The target is 5-hydroxyisourate hydrolase from Bacillaceae.

Target sequence: MTTLSTHVLDLASGKPAKGIAVSLYKLQDDNERLWIGDTITNEGGRIDQPFFSNETFTPGEYELLFDIEPYFIRESVQTSTPAFLTKVAVRIGLSEAFEHYHVPLLVSPWGYQIYRGS

Starting minibinder sequence: GPGASPADRRLAARLARRGRAMVRDMVEGIEENPDVDDEKFDEMLLELASALNRLPEFTSEEAYREAMGVAQSLFAELRDVYQEKLAQ

Structure prediction before any mutation:
């Protein structure tokens, strides 16, 4: 059984990013996206349940989508209109070779880092 | 450039010194402690981010973005060390 978790850290404020909408899609043959699920980061910047905790996992290409613009507006970080970064979209391959994927996002209004932990 | 204030330059230097010292200690902690996992590593990143959180004190956007670039370089160093440990 394979699961996918994340953790969003706000580098502009130095704290976890609460209230980031996170969506997961599976990519299909013609680059169409199948919605898998939505969640919102909690007070610790994490998601309460990893993706695929209660659902069948299938290996393939996925897209994680982080809706960061509304978060920075709520945090009163002054940015341009529209903001330079609106959403962060990350294409990742998930396989059954691993029991867990941890994919943190370090984000500011002007840049981000995404990487695989364990 | 010539627009960056002396106060901004001093703040950037202090943040860089503090950040480099913290990263040095955290790297040692990662290398010496077999128990560092994703949760503990994420906590280290939050500690570093919190310690570097002086952004409202910068008076120029250019100095602020440059300081964030240095901070991101420090986070990348920690990430590389952690990922290398996981590969072992």
């Amino acid at each position: 059984m394979t699961t996918l978790s994340t953790h969003v850290l706000d580098l502009a404020s130095g704290k976890p990013a609460k209230g980031i909408a996170v969506s997961l899609y599976k990519l299909q043959d013609d680059n169409e996206r199948l919605w898998i699920g939505d969640t919102i980061t909690n007070e610790g910047g994490r998601i309460d349940q990893p993706f695929f905790s209660n659902e069948t996992f299938t290996p393939g290409e996925y897209e994680l989508l982080f809706d960061i613009e509304p978060y920075f507006i709520r945090e009163s970080v002054q940015t341009s209109t529209p903001a330079f970064l609106t959403k962060v979209a990350v294409r990742i391959g998930l396989s059954e070779a691993f029991e867990h994927y941890h994919v943190p996002l370090l984000v500011s209004p002007w840049g981000y880092q995404i990487y695989r932990g364990s | 450039g010539p627009g960056a204030s002396p106060a901004d330059r001093r703040l950037a230097a202090r943040l860089a010194r503090r950040g480099r010292a913290m990263v040095r200690d955290m790297v040692e902690g990662i290398e010496e402690n077999p128990d560092v996992d994703d949760e503990k590593f994420d906590e280290m990143l939050l500690e570093l981010a919190s310690a570097l959180n002086r952004l409202p004190e910068f008076t120029s956007e250019e100095a602020y973005r440059e300081a964030m670039g240095v901070a991101q370089s420090l986070f990348a160093e920690l990430r590389d060390v952690y990922q290398e440990k996981l590969a072992q």

All structures and binding outcomes described here were predicted by computation, and none has been measured.

## Trial 1: D42L/M68E

In the starting design, the first baseline, D42 on binder helix 2 hydrogen-bonded to target H7 and H102 and formed a salt bridge with target R46. M68 on helix 3 rested against target L11. With D42L/M68E, predicted binding was weaker, and the variant could not be placed reliably. Leucine cannot make aspartate's polar bonds, and glutamate is a poor partner for a leucine, so either change could have been responsible.

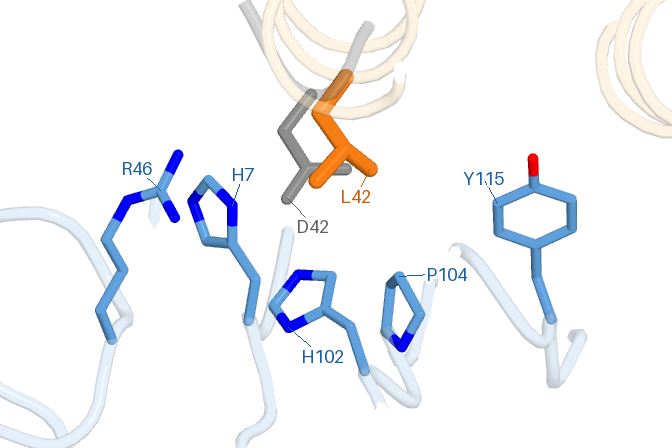
D42L near target H7, R46 and H102, with the old side chain gray, the new one orange and target residues blue. Each close-up shows one of several predicted models, with close polar atoms joined by dashes; the description keeps to bonds found in a majority of the models.

## Trial 2: N53D/R65D

The binder's loop residue N53 hydrogen-bonded to the backbone of target S13 and touched G14, while R65 on helix 3 grazed target W110. N53D/R65D underperformed badly in silico and gave no trustworthy complex. Aspartate lacks asparagine's hydrogen-bond donor, which may have mattered, as may the added negative charge at both positions.

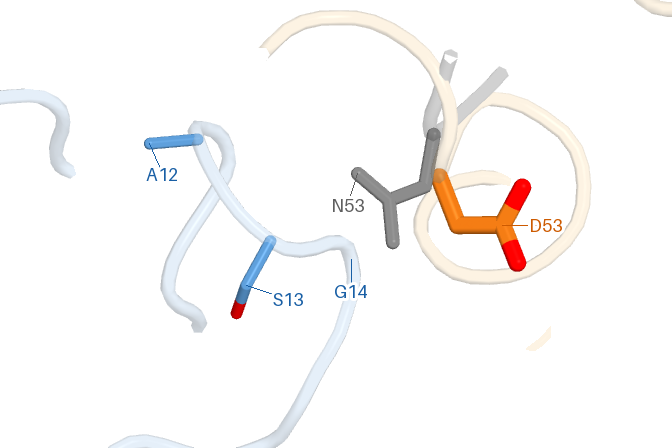
N53D beside target A12, S13 and G14.

## Trial 3: L46M/L86A

L46 on binder helix 2 lay against target L9, K15 and P16, and L86 on helix 3 met target G117. L46M/L86A was predicted to be tolerated, without a gain, so the baseline stayed. M46 touched target H7 and P16, and A86 touched target S118. Both positions seemed to allow some rearrangement.

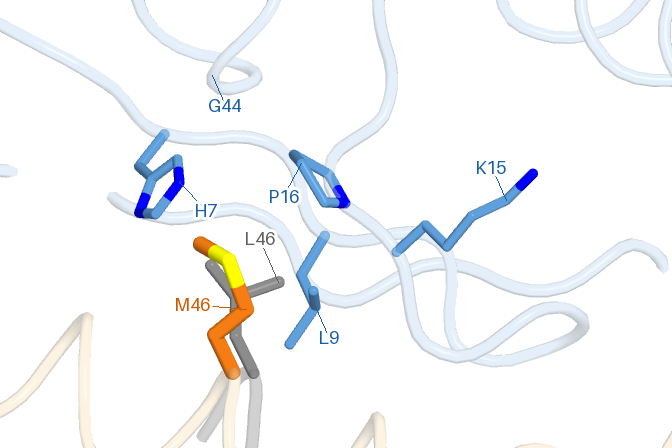
L46M among target H7, L9, K15 and P16.

## Trial 4: F41K/D42G

On binder helix 2, F41 leaned on target Y115, next to D42 and its bonds to target H7, R46 and H102. F41K/D42G was predicted to destabilize the complex severely, and no dependable arrangement emerged. Losing an aromatic contact and a polar network together was the likely cause, and glycine may also have loosened the helix.

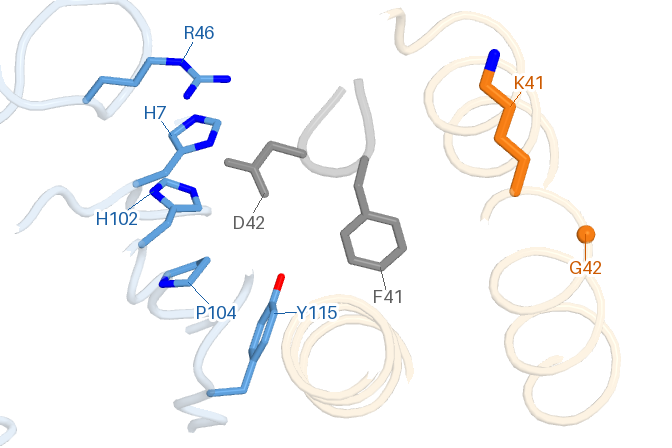
F41K/D42G laid onto the earlier design's pose, near target H7, R46, H102 and Y115.

## Trial 5: R79I/L86F

R79 on binder helix 3 hydrogen-bonded to target Q113 and lay along Y115, while L86 touched target G117. Predicted binding was stronger with R79I/L86F, which became the baseline. I79 kept the contact with target Y115, binder L45 shifted from target L9 to that same ring, and F86 met target S118. Better nonpolar packing around the tyrosine may have outweighed the lost hydrogen bonds to target Q113 and H7, though neither change was tested alone.

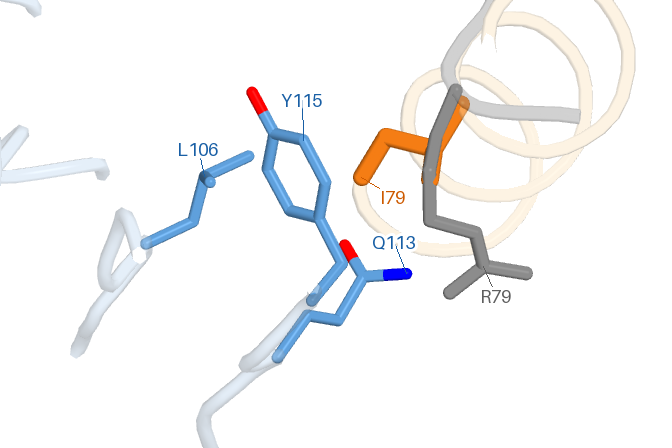
R79I beside target L106, Q113 and Y115.

## Trial 6: D38T/L45K

On binder helix 2, D38 hydrogen-bonded to the side chain and backbone of target S118, and L45 nestled against target L106 and Y115. The modelled interaction got much weaker with D38T/L45K, leaving the binder's placement uncertain. Burying lysine's charge in a nonpolar patch was probably costly, and threonine may not have reproduced aspartate's bonds.

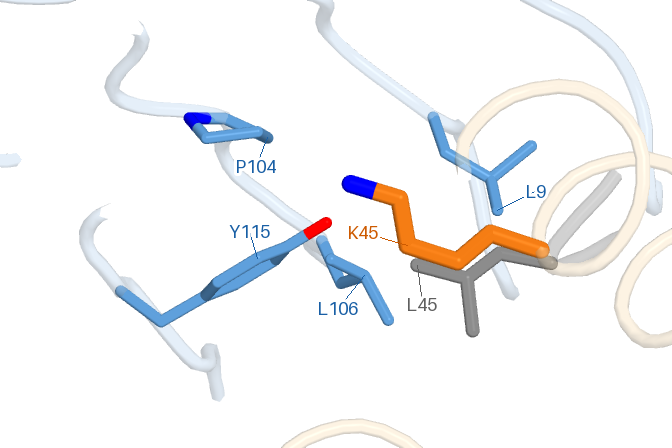
L45K laid onto the earlier design's pose, among target L9, P104, L106 and Y115.

## Trial 7: R65W/Q72N

On binder helix 3, R65 now rested on target W110, while Q72 only skimmed the target around L11 and Q113. R65W/Q72N underperformed the baseline in silico. W65 still met target W110 and N72 made a backbone hydrogen bond with target Q113, while binder M68 moved from target L11 to W110. These contacts did not clearly explain the decline.

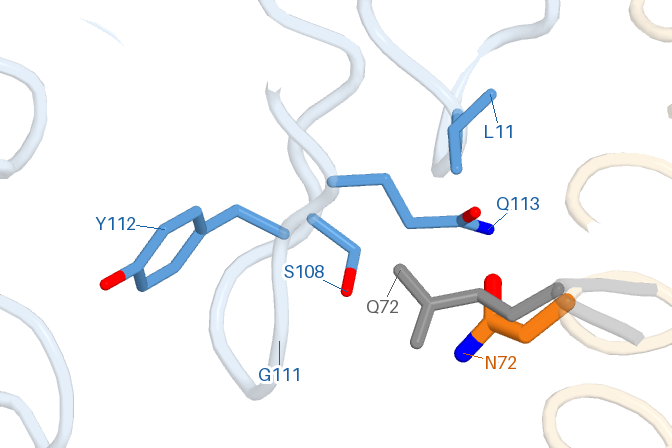
Q72N near target L11, S108, Y112 and Q113.

## Trial 8: L55A/A76S

The binder's loop residue L55 sat against target A12, and A76 on helix 3 just reached target Q113. L55A/A76S was predicted to be advantageous and was carried forward. S76 hydrogen-bonded to target Q113, while A55 kept only a faint contact with target A12. Binder Y82 also gained a contact with target G117, although Y64 left target W110. The new hydrogen bond was a plausible source of the gain, but trimming the loop residue may have contributed.

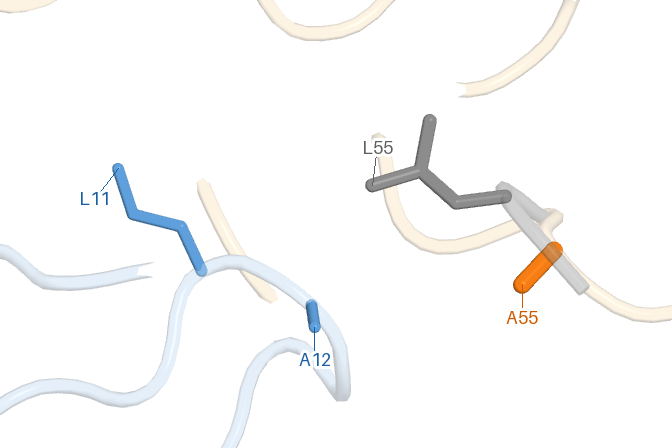
L55A beside target L11 and A12.

## Trial 9: D38E/S76N

Binder D38 held target S118 through both its side chain and backbone, and S76 bonded to target Q113. D38E/S76N lengthened both binder residues, and predicted binding was weaker. E38 bonded to target H100 and S118 but lost the backbone bond, N76 retained target Q113, and binder D42 fitted less closely against target H102. The shorter side chains may have suited the spacing better, even though the longer ones found partners.

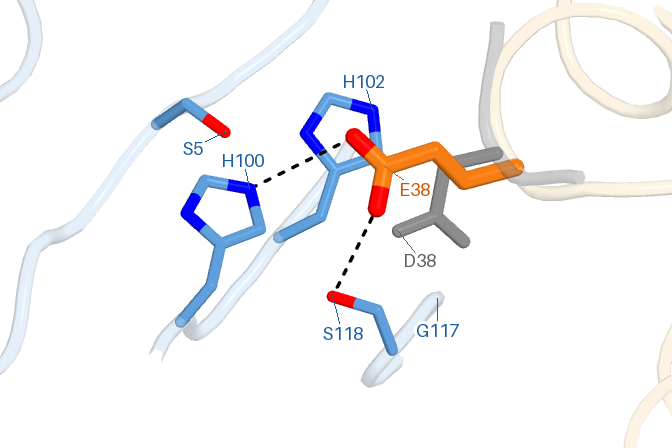
D38E near target H100, H102 and S118.

## Trial 10: L46V/E61D

Binder L46 contacted target L9, K15 and P16, and E61 on helix 3 lay against target W110. L46V/E61D outperformed the baseline in silico and replaced it. V46 kept target L9 and P16, while D61 had no consistent partner. No new contact accounted for the gain. Valine may have fitted more comfortably, but its effect could not be separated from that of E61D.

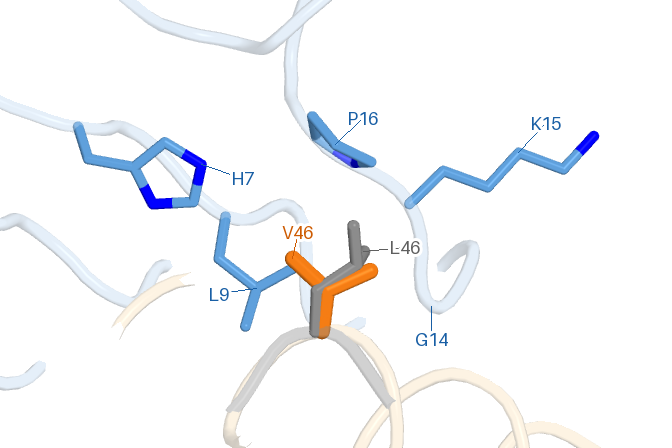
L46V among target L9, K15 and P16.

## Trial 11: A49Q/R65F

A49 on binder helix 2 was tucked against target L9 and G14, and R65 lay on target W110. A49Q/R65F was predicted to be highly damaging. Q49 left target L9 and hydrogen-bonded to the backbone of target L11, while F65 stayed on the tryptophan. Glutamine may have been too large for this close approach, though losing the arginine could also have hurt.

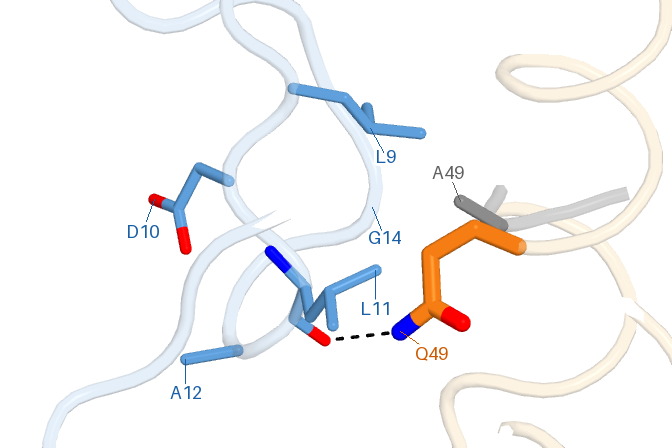
A49Q near target L9, L11 and G14.

## Trial 12: E39A/F41Y

On binder helix 2, E39 lightly brushed target R46, and F41 contacted target Y115. E39A/F41Y made the modelled interaction far weaker. Both new residues kept the same contacts, so the structure offered no clear explanation. Tyrosine's hydroxyl might have been poorly accommodated, or the glutamate might have supplied a longer-range attraction to target R46.

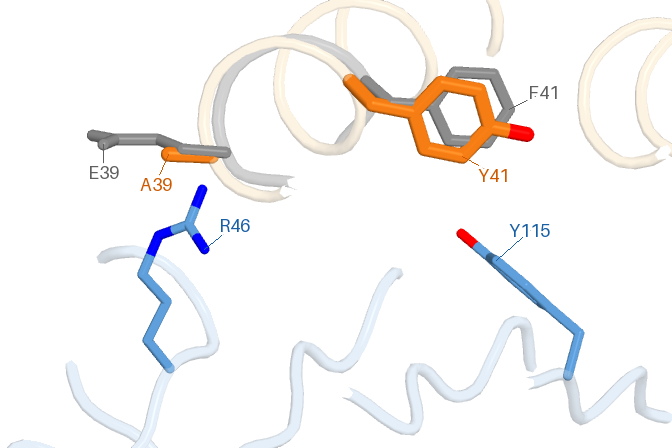
E39A/F41Y with target R46 and Y115.

## Trial 13: F75S/I79G

On binder helix 3, F75 covered target L11 and L106, and I79 met target Y115. Predicted binding was much weaker with F75S/I79G, and the complex could not be modelled with confidence. Stripping two nonpolar side chains from successive turns probably removed too much packing, and glycine may have weakened the helix itself.

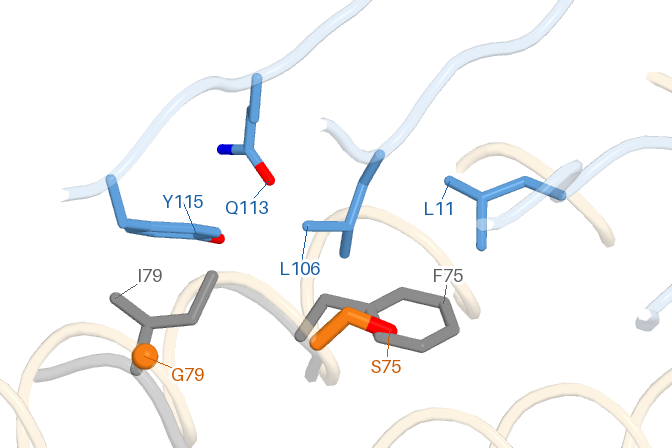
F75S/I79G near target L11, L106 and Y115.

## Trial 14: S50A/I79V

S50 on binder helix 2 had only a glancing contact with target G14, while I79 rested on target Y115. S50A/I79V left predicted binding about the same and was not adopted. Both replacements kept their partners, and binder M68 regained target L11. A smaller branched side chain apparently sufficed at position 79.

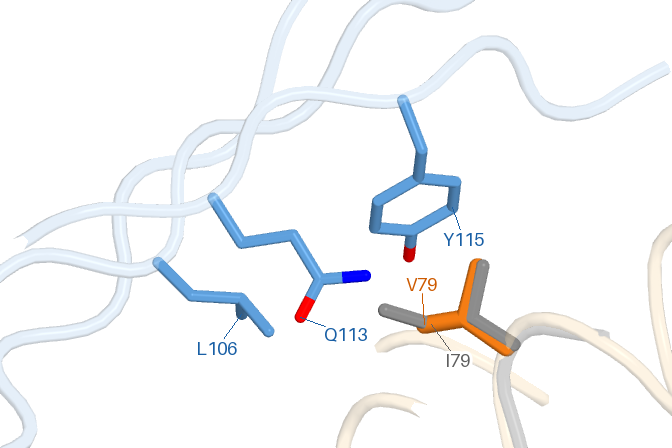
I79V beside target L106, Q113 and Y115.

## Trial 15: F75T/F86S

Binder F75 lay against target L11 and L106, and F86 against target G117 and S118. F75T/F86S was predicted to be roughly neutral, and the baseline was kept. T75 still touched target L106, now joined by binder I79, and S86 touched target S118. Neither ring appeared essential. Unlike in trial 13, threonine's methyl group and an intact I79 may have preserved enough nonpolar surface.

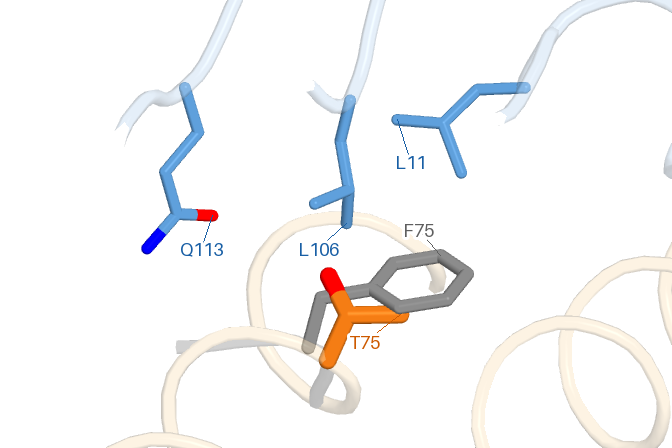
F75T near target L11, L106 and Q113.

## Trial 16: D38L/R65W

Binder D38 touched target H102 and hydrogen-bonded to S118, while R65 contacted target W110. D38L/R65W was predicted to destabilize the complex greatly. W65 kept its partner, but L38 retained only target H102, and the salt bridge between binder E43 and target R46 disappeared. R65W had accompanied a smaller decline in trial 7, which hinted that the lost aspartate mattered, although the baseline and the second change differed there.

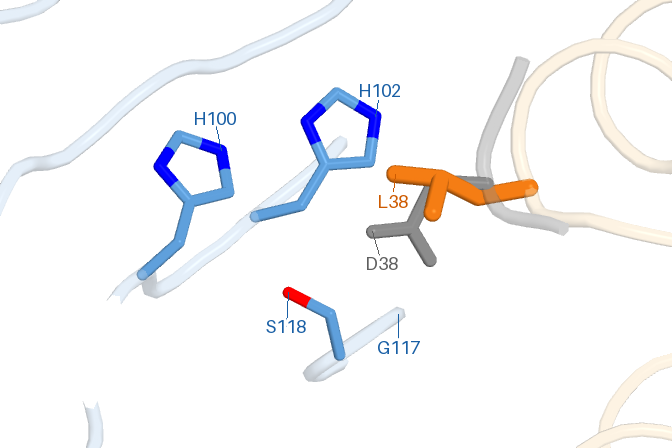
D38L near target H100, H102, G117 and S118.

## Trial 17: D42S/V46F

Binder D42 paired with target R46 and hydrogen-bonded to H102, and V46 sat against target L9 and P16. In silico, D42S/V46F underperformed by a wide margin. S42 bonded only to target H7, F46 spread across target H7, L9, K15 and P16, and binder E43 lost its salt bridge. The broader packing probably could not repay the loss of both salt bridges to target R46, and the ring may itself have crowded the site.

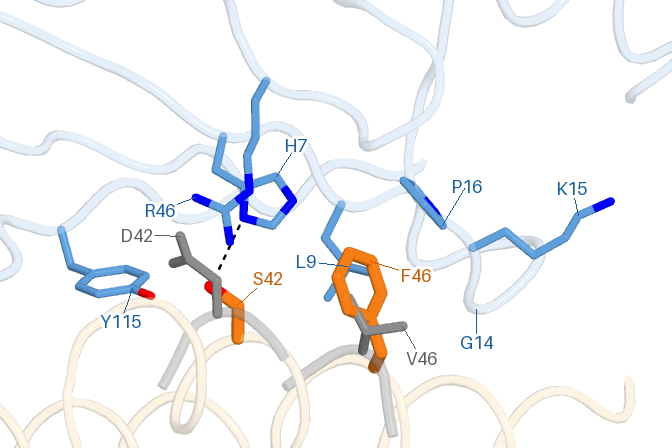
D42S/V46F among target H7, L9, P16 and R46.

## Trial 18: E43R/Q72I

E43 on binder helix 2 formed a salt bridge with target R46, while Q72 scarcely reached target Q113. With E43R/Q72I, the modelled interaction got weaker. R43 found no lasting partner, and I72 remained marginal. Reversing a charge beside the target's arginine seemed the likelier cause.

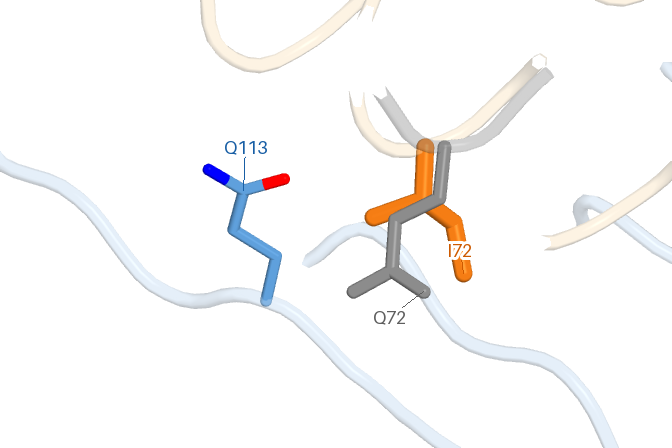
Q72I beside target Q113.

## The final design and what the target wants

The best design was the baseline set in trial 10, carrying L46V/L55A/E61D/A76S/R79I/L86F. Its predicted binding was far stronger than the starting design's, and its interface was modelled with confidence.

Final sequence: GPGASPADRRLAARLARRGRAMVRDMVEGIEENPDVDDEKFDEMLVELASALNRAPEFTSDEAYREAMGVAQSLFSELIDVYQEKFAQ

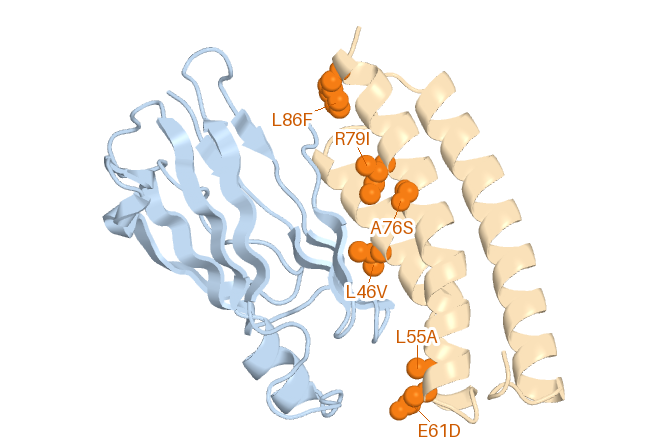
The final complex, with the target pale blue, the binder pale orange and side chains that differ from the start as orange spheres.

The predictions favor an acidic cluster on binder helix 2: aspartate at 38 for target S118, aspartate at 42 for target H102 and R46, and glutamate at 43 for the same arginine. Beside it, they favor nonpolar side chains around target Y115 and L106, supplied by binder F41, L45, F75 and isoleucine or valine at 79. Threonine at 75 was tolerated with I79 present.

Compact residues are favored near target L9, G14 and P16, with valine at binder position 46 and alanine at 49. The best model also used serine at 76 to bond with target Q113, asparagine at 53 for the backbone of target S13, and arginine at 65 against target W110. Binder positions 50 and 86 appeared more permissive.

Because changes came in pairs, these preferences remain inferences. Within that limit, the predictions argue against removing or reversing the acidic charges on helix 2, adding charge or polarity at binder positions 41 and 45, putting bulky residues at 46 and 49, or stripping the side chains from 75 and 79 together.